# Designing a minibinder against a cyanobacterial addiction module antitoxin

The target was an addiction module antitoxin from Cyanobacteriota.

Target sequence: MPNESPLVNIDLSPESKRNLRDLAKRYRNIRSDIEPVIEQIQVGDFIGDRISGLGEEYRIYKVRVKNSNIQKGKSGGYRLIYQVESPTSVLLLTIYSKSDQEDLTANDILDIINQV

Starting binder sequence: MSEEEFLEILREKREILLQIPALIKEGPEENAEEIRRLRARLRELERRLAEGGRGPNETYRVYEQ

The two are predicted to dock like this:
Amino acid sequence: MPNESPLVNIDLSPESKRNLRDLAKRYRNIRSDIEPVIEQIQVGDFIGDRISGLGEEYRIYKVRVKNSNIQKGKSGGYRLIYQVESPTSVLLLTIYSKSDQEDLTANDILDIINQV
Amino acid sequence: MSEEEFLEILREKREILLQIPALIKEGPEENAEEIRRLRARLRELERRLAEGGRGPNETYRVYEQ
């Protein structure tokens, strides 16, 4: 259209669907916590830190998201990992709470990509 | 759904998605009610797209369930 880019389609990997569902059982605000990130991605603002070490063909970002359900001063926000497949297509690779696991390495992310 | 309805939904969805970040930047507490209303409208539009067979190739939405 004349003055807009197309909206970005966001698909969820099976791991992301499971993790989001499981996290929502423990952290009831998770969907509202990630809403602003999803909204920015949908209009083509690919926020977050690009993950290096994966080769130029993989455009993968990590977003740190505040967890509004945990105690102030405690570490444990979410990490949302997503892949930009094209200017209009994003795949959410995984989401996890830092309190549940350590940050993923590049090799961990490649393993997830190969499973999709 | 008709092609006309589909395109109108996409246009409204884009307008809302551009408004929400601006409202947050302006004042998230001051604009909280408007942001909530716009997000509810987004969910309705996405529901209509899914029911009409025009949703994304994934039926699970981040805002749902």

All structures and binding outcomes described here came from a structure prediction model, not from measurement.

## Helix 3 and the loop before it

The first variant, Y63F in helix 3 of the binder, was expected to be a much stronger binder than the starting design. The tyrosine had only grazed target R31, whereas the phenylalanine settled among target L20, I30, R31 and I34. Binder V62 also gained contact with target L20, and binder K13 formed a hydrogen bond to target Q42, although binder E58 came close to the like-charged target D11.

The two rings differ only by a hydroxyl group, which is costly to bury without a hydrogen-bonding partner. Removing it probably let the ring enter this largely hydrophobic patch. The variant became the template, the design on which further changes were made.

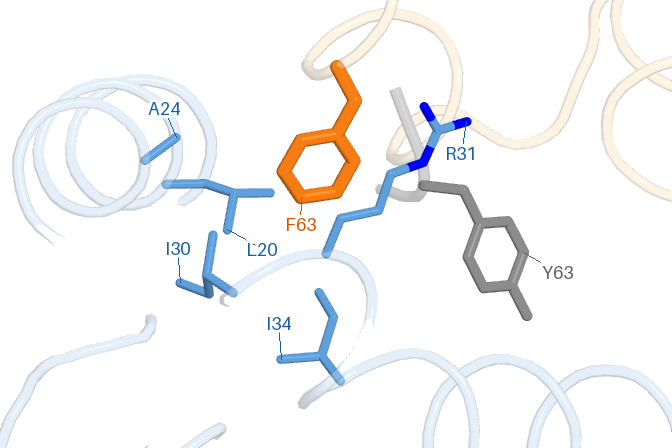
Y63F near target L20, A24, I30, R31 and I34, with the old binder laid onto the new pose; the old side chain is gray, the new one orange and the target's residues blue. Only one of the repeated predictions is pictured each time, with dashes for its possible hydrogen bonds; the text follows the consensus of the predictions, so the two can differ.

P56F, in the binder loop leading into helix 3, was expected to reduce affinity sharply. The proline had made no consistent contact with the target, yet with phenylalanine the binder could not be placed reliably. Lost contacts did not explain this, but proline restricts the backbone and may have held the loop in a shape that positioned helix 3. The template kept P56.

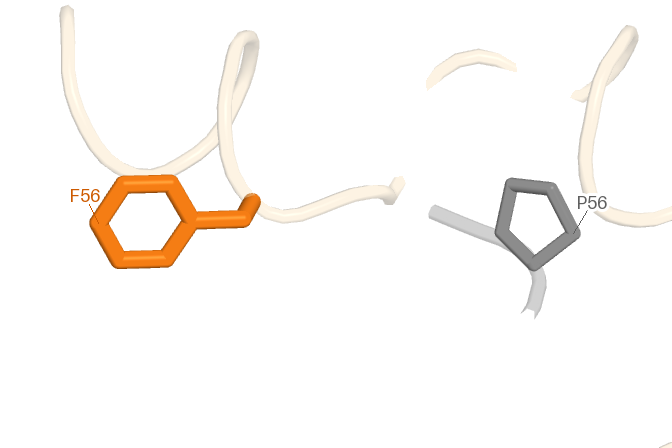
P56F, with the variant laid onto the template's pose and no target residue close enough to be drawn.

With E58L, in binder helix 3, the modelled interface deteriorated. The glutamate had lain against target I10, D11 and L12, and its backbone had formed a hydrogen bond with that of I10. Leucine removed the close approach of two negative charges at D11, but retained only the contact with L12. The lost backbone pairing and packing apparently outweighed any relief from repulsion, and the change was dropped.

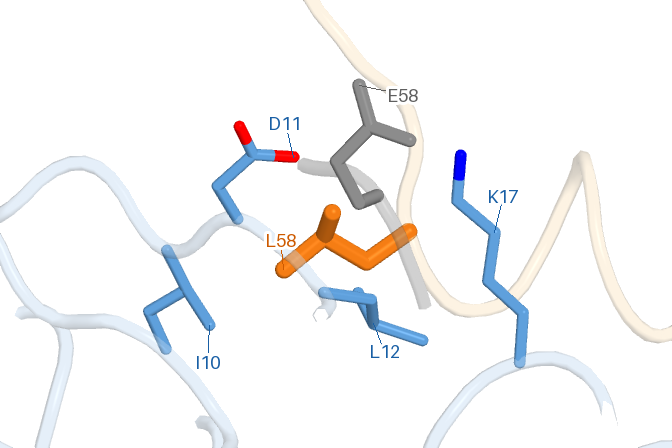
E58L beside target I10, D11, L12 and K17.

## Around the target's N-terminal segment

The variant carrying R14Y, in binder helix 1, was expected to be a far weaker binder than the template. Both side chains rested against target L7, but only arginine made a hydrogen bond to the backbone of target S5. The bond from binder K13 to target Q42 also disappeared, as did the contacts of binder L18 with target V43 and binder T59 with target I38. A long, flexible hydrogen-bond donor probably reached the target backbone in a way that a rigid ring could not. R14 was retained.

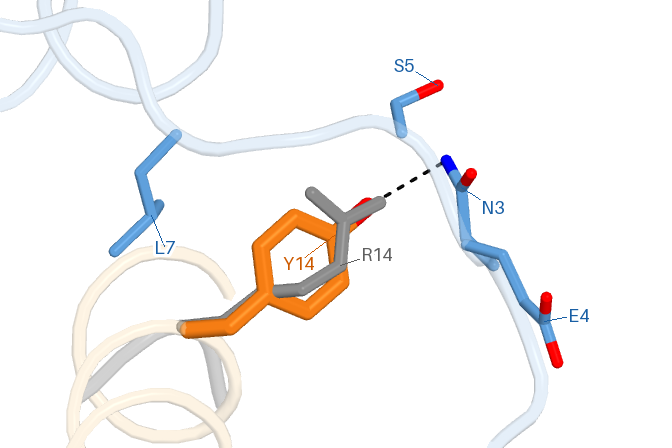
R14Y with target N3, E4, S5 and L7.

E58I, again in binder helix 3, was expected to reduce affinity greatly. Isoleucine touched target L12 and I38 but gave up the glutamate's contacts with target I10 and D11, including the backbone hydrogen bond. In addition, binder T59 lost target I38 and binder F63 lost target L20.

Both hydrophobic replacements had thus broken the same backbone pairing, and neither was kept. Isoleucine branches close to the backbone and suits a helix less well than leucine, which may explain its larger penalty.

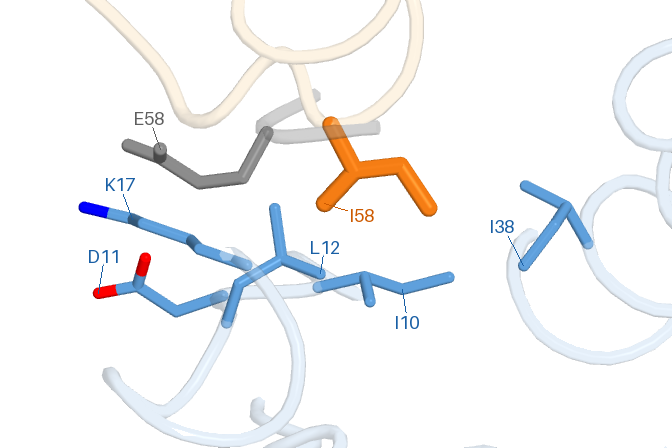
E58I among target I10, D11, L12, K17 and I38.

G55S, in the binder loop before helix 3, was expected to enhance affinity. Neither glycine nor serine made a lasting contact with the target, and binder T59 lost its contact with target I38, so the contacts did not account for the gain. Serine allows fewer backbone conformations than glycine and may have steadied the loop. The change joined Y63F in the template.

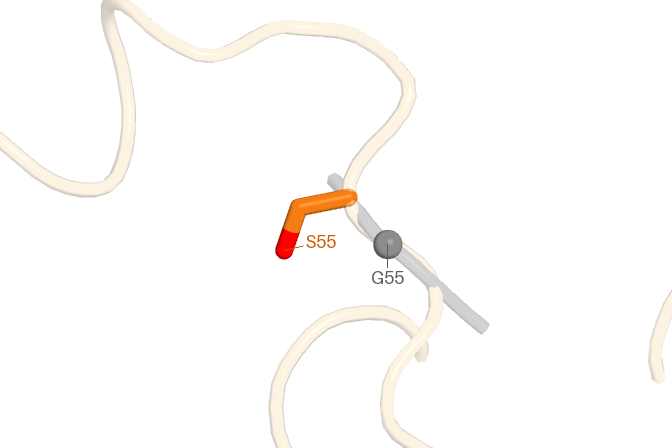
G55S, with no target residue near enough to be shown.

## Facing the target helix from R31 to Q42

The modelled interface deteriorated when T59F was introduced into binder helix 3. Threonine had sat at the fringe of target I10, L12, I38 and L92, while phenylalanine pressed against target R31, I34 and I38. Other gains followed: a hydrogen bond from binder N57 to target Q42, a salt bridge from binder E58 to target K17, and contact between binder V62 and target L12.

However, binder F63 lost target I34, and target R31 lost both its packing with binder R43 and its salt bridge with binder E64. The new ring seemed to compete for a surface that other binder residues already used. The template kept T59.

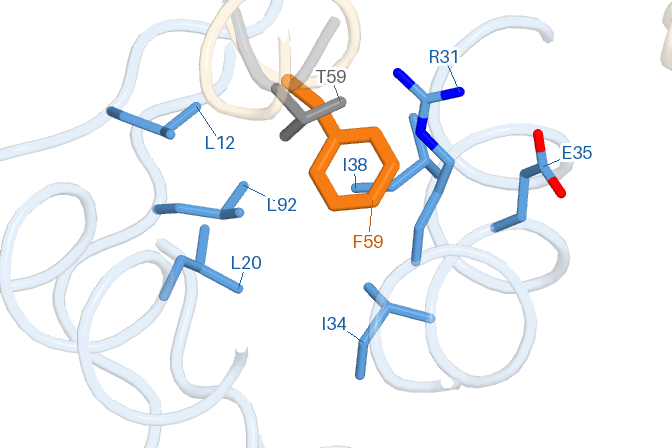
T59F with target L12, L20, R31, I34, E35, I38 and L92.

K13I, in binder helix 1, gave a variant expected to bind much more weakly. Lysine had lain along target L7 and donated a hydrogen bond to target Q42; with isoleucine, no dependable binding arrangement emerged. Lysine combines a flexible hydrocarbon stem with a charged tip, and a short, branched, nonpolar side chain was probably a poor substitute at this partly polar site. The change was discarded.

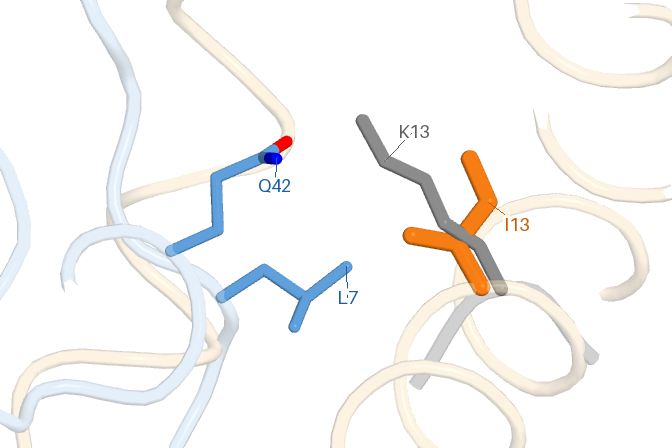
K13I near target L7 and Q42, with the variant laid onto the template's pose.

The charge reversal R43E, in binder helix 2, was expected to reduce affinity substantially. Arginine had leaned against target R31, despite their like charges, and formed a salt bridge with target E35. Glutamate made a salt bridge with R31 but lost both the packing and the bridge to E35. This suggested that the original interactions were worth more than the apparent repulsion cost, and R43 stayed.

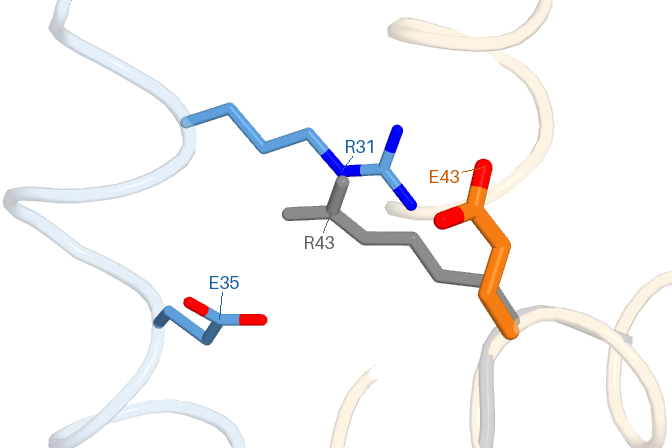
R43E beside target R31 and E35.

With F63E, in binder helix 3, the modelled interface deteriorated severely. Phenylalanine had occupied the patch formed by target L20, I30, R31 and I34, whereas glutamate merely brushed R31. The binder shifted, bringing its P21 against target Q40 and its Y60 against target I38, while its T59 formed a hydrogen bond to target D11. Binder K13 lost its bond to target Q42, and binder R43 parted from target R31.

Like the original tyrosine, glutamate did not settle into the patch, supporting the inference that this site favored a wholly nonpolar side chain. F63 remained in the template.

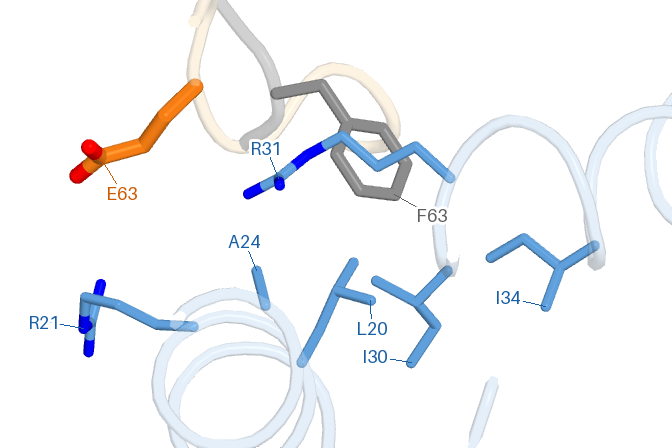
F63E with target L20, R21, A24, I30, R31 and I34.

The Y60D variant, also altered in binder helix 3, was expected to be a weaker binder. Tyrosine had made only glancing contact with target R31, and aspartate formed a salt bridge with it, so the contacts alone did not explain the decline. Aspartate is generally a poor helix former, and an exposed salt bridge may have offered little compensation. The change was not kept.

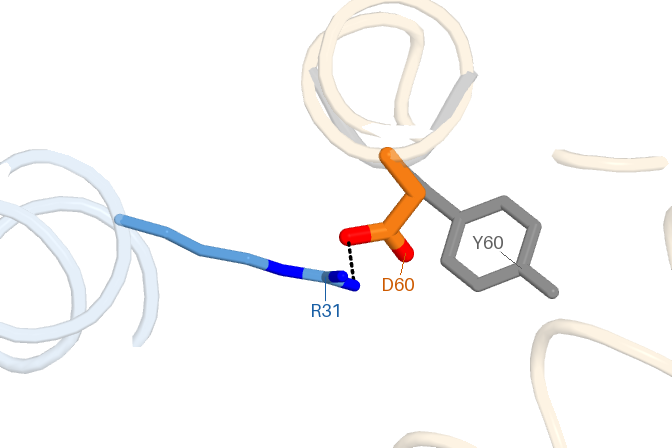
Y60D next to target R31.

## Helix 1 beside target L7

With L10E, in binder helix 1, the modelled interface improved. Leucine and glutamate each only skimmed target L7, and the hydrogen bond from binder K13 to target Q42 was lost, leaving no new contact to explain the result. Glutamate may have suited a position at the edge of the interface, where it could interact with water or with the binder's own K13 and R14, one helical turn away. L10E was carried forward with G55S and Y63F.

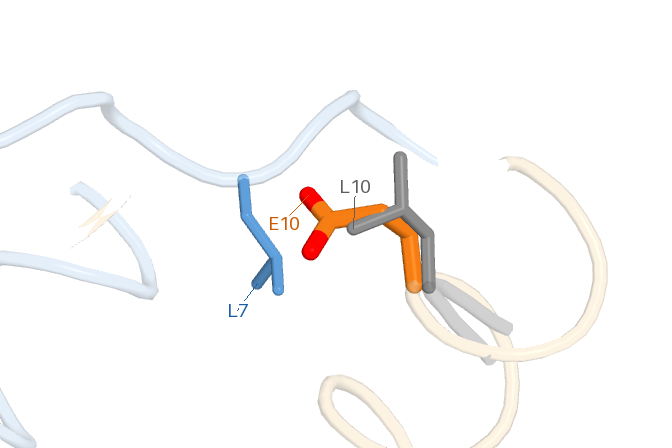
L10E next to target L7.

K13Y, a turn further along the binder helix, was expected to reduce affinity relative to this new template. Lysine now contacted only target L7. Tyrosine kept that contact and restored a hydrogen bond to target Q42, while binder E58 gained a salt bridge with target K17 and binder T59 met target L12 and L20. These additions did not explain the outcome, which may instead have reflected the loss of lysine's charge or flexibility. The template was unchanged.

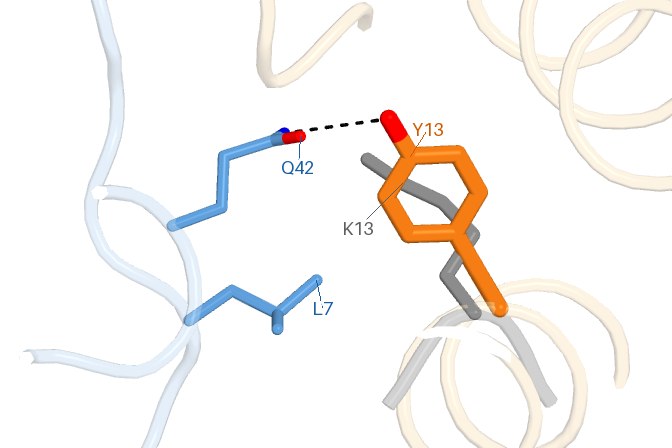
K13Y with target L7 and Q42.

A far weaker binder was expected from L17D, also in helix 1. The leucine had been nestled among target L7, E39, Q42 and V43, and the aspartate variant could not be positioned with any certainty. The change probably removed a central hydrophobic contact while placing a negative charge beside target E39. Binder L17 was retained.

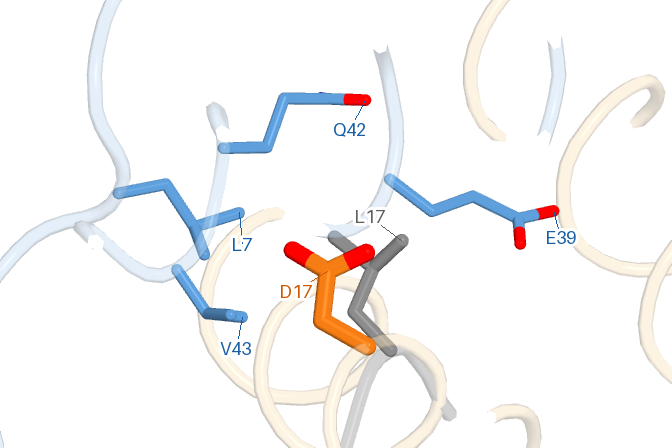
L17D among target L7, E39, Q42 and V43, with the variant laid onto the template's pose.

Reversing a charge in binder helix 1 with K13E was expected to reduce affinity. Glutamate scarcely reached target L7, against which lysine had rested, and binder L18 lost target V43, although binder T59 gained target L12. Isoleucine, tyrosine and glutamate had all fallen short, suggesting that this position favored a long, flexible, positively charged side chain. The lysine stayed.

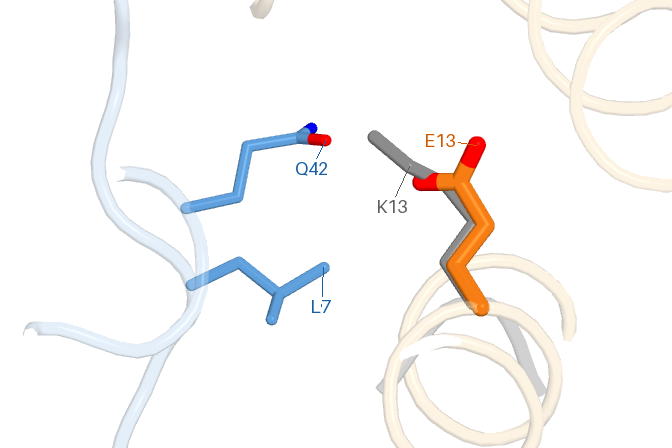
K13E beside target L7 and Q42.

## The interface along helices 2 and 3

E46L, in binder helix 2, was expected to reduce affinity drastically. Glutamate had made only marginal contact with target Q42, yet the leucine variant yielded no trustworthy model of the complex. So slight a contact could not explain the effect. The glutamate may have helped organize the binder itself, whose second helix carried several arginines, and it was left in place.

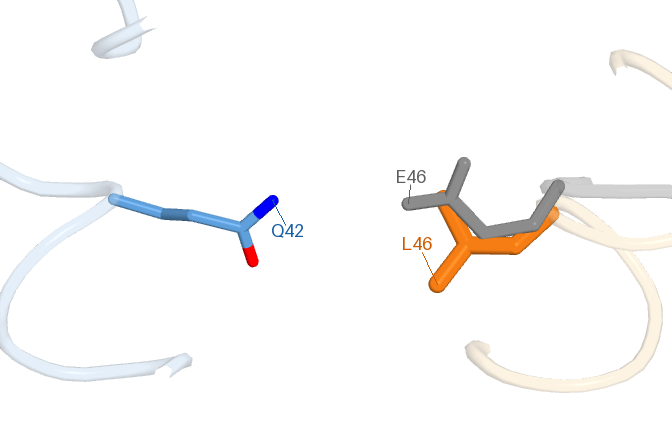
E46L near target Q42.

With Y60W, in binder helix 3, the modelled interface deteriorated greatly. Where tyrosine had hardly reached target R31, tryptophan spread across target R31, I34, E35 and I38. Binder T59 gained target I38, and binder F63 gained target A24 but lost I34. Binder E58 also lost contact with target L12, and the salt bridge from binder E64 to target R31 broke.

As with T59F, a larger ring appeared to win its contacts at its neighbors' expense. Tyrosine, which had fared better than both a smaller and a larger replacement, was kept.

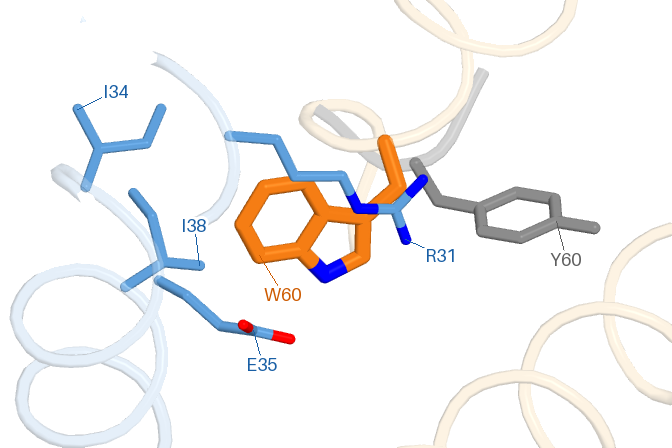
Y60W with target R31, I34, E35 and I38.

## The interface as a whole

The best design combined L10E, G55S and Y63F. Its interface was predicted with confidence, and it was expected to be a much stronger binder than the starting design.

Final binder sequence: MSEEEFLEIEREKREILLQIPALIKEGPEENAEEIRRLRARLRELERRLAEGGRSPNETYRVFEQ

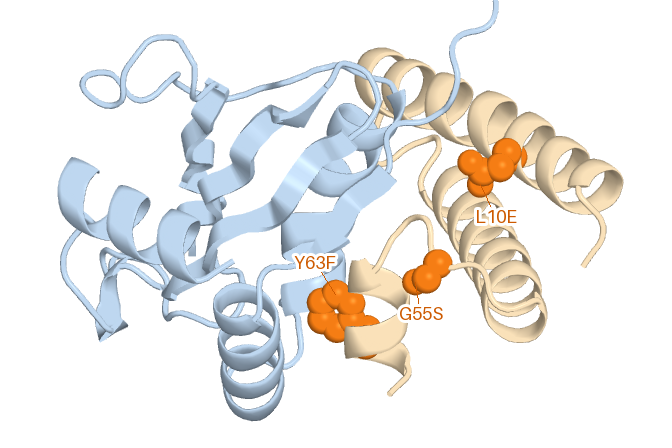
The final complex, with the target in pale blue, the binder in pale orange and the side chains changed by L10E, G55S and Y63F as orange spheres.

The predictions favored two hydrophobic anchors on the binder: phenylalanine at position 63, against target L20, I30, R31 and I34, and leucine at 17, against target L7, E39, Q42 and V43. Binder V62 flanked the first, and binder L18 and I20 the second.

Around these anchors, they favored long, charged side chains. Binder K13 and R14 covered target L7, with R14 also bonding to the backbone of target S5. Binder R43 formed a salt bridge with target E35, and binder E58 joined P56 in backbone pairing with target I10. Binder R39 bridged to target E35 and E39, and binder E64 to target R31, although neither position was varied. Where side chains made little direct contact, the preferred binder residues were glutamate at 10 and 46, serine at 55 and proline at 56.

The predictions argued against polar groups at either anchor, hydrophobic replacements for binder K13, E46 or E58, and charge reversal at binder positions 13 or 43. They also disfavored added bulk at binder positions 59 and 60, where new contacts came at the cost of those made by F63 and E64.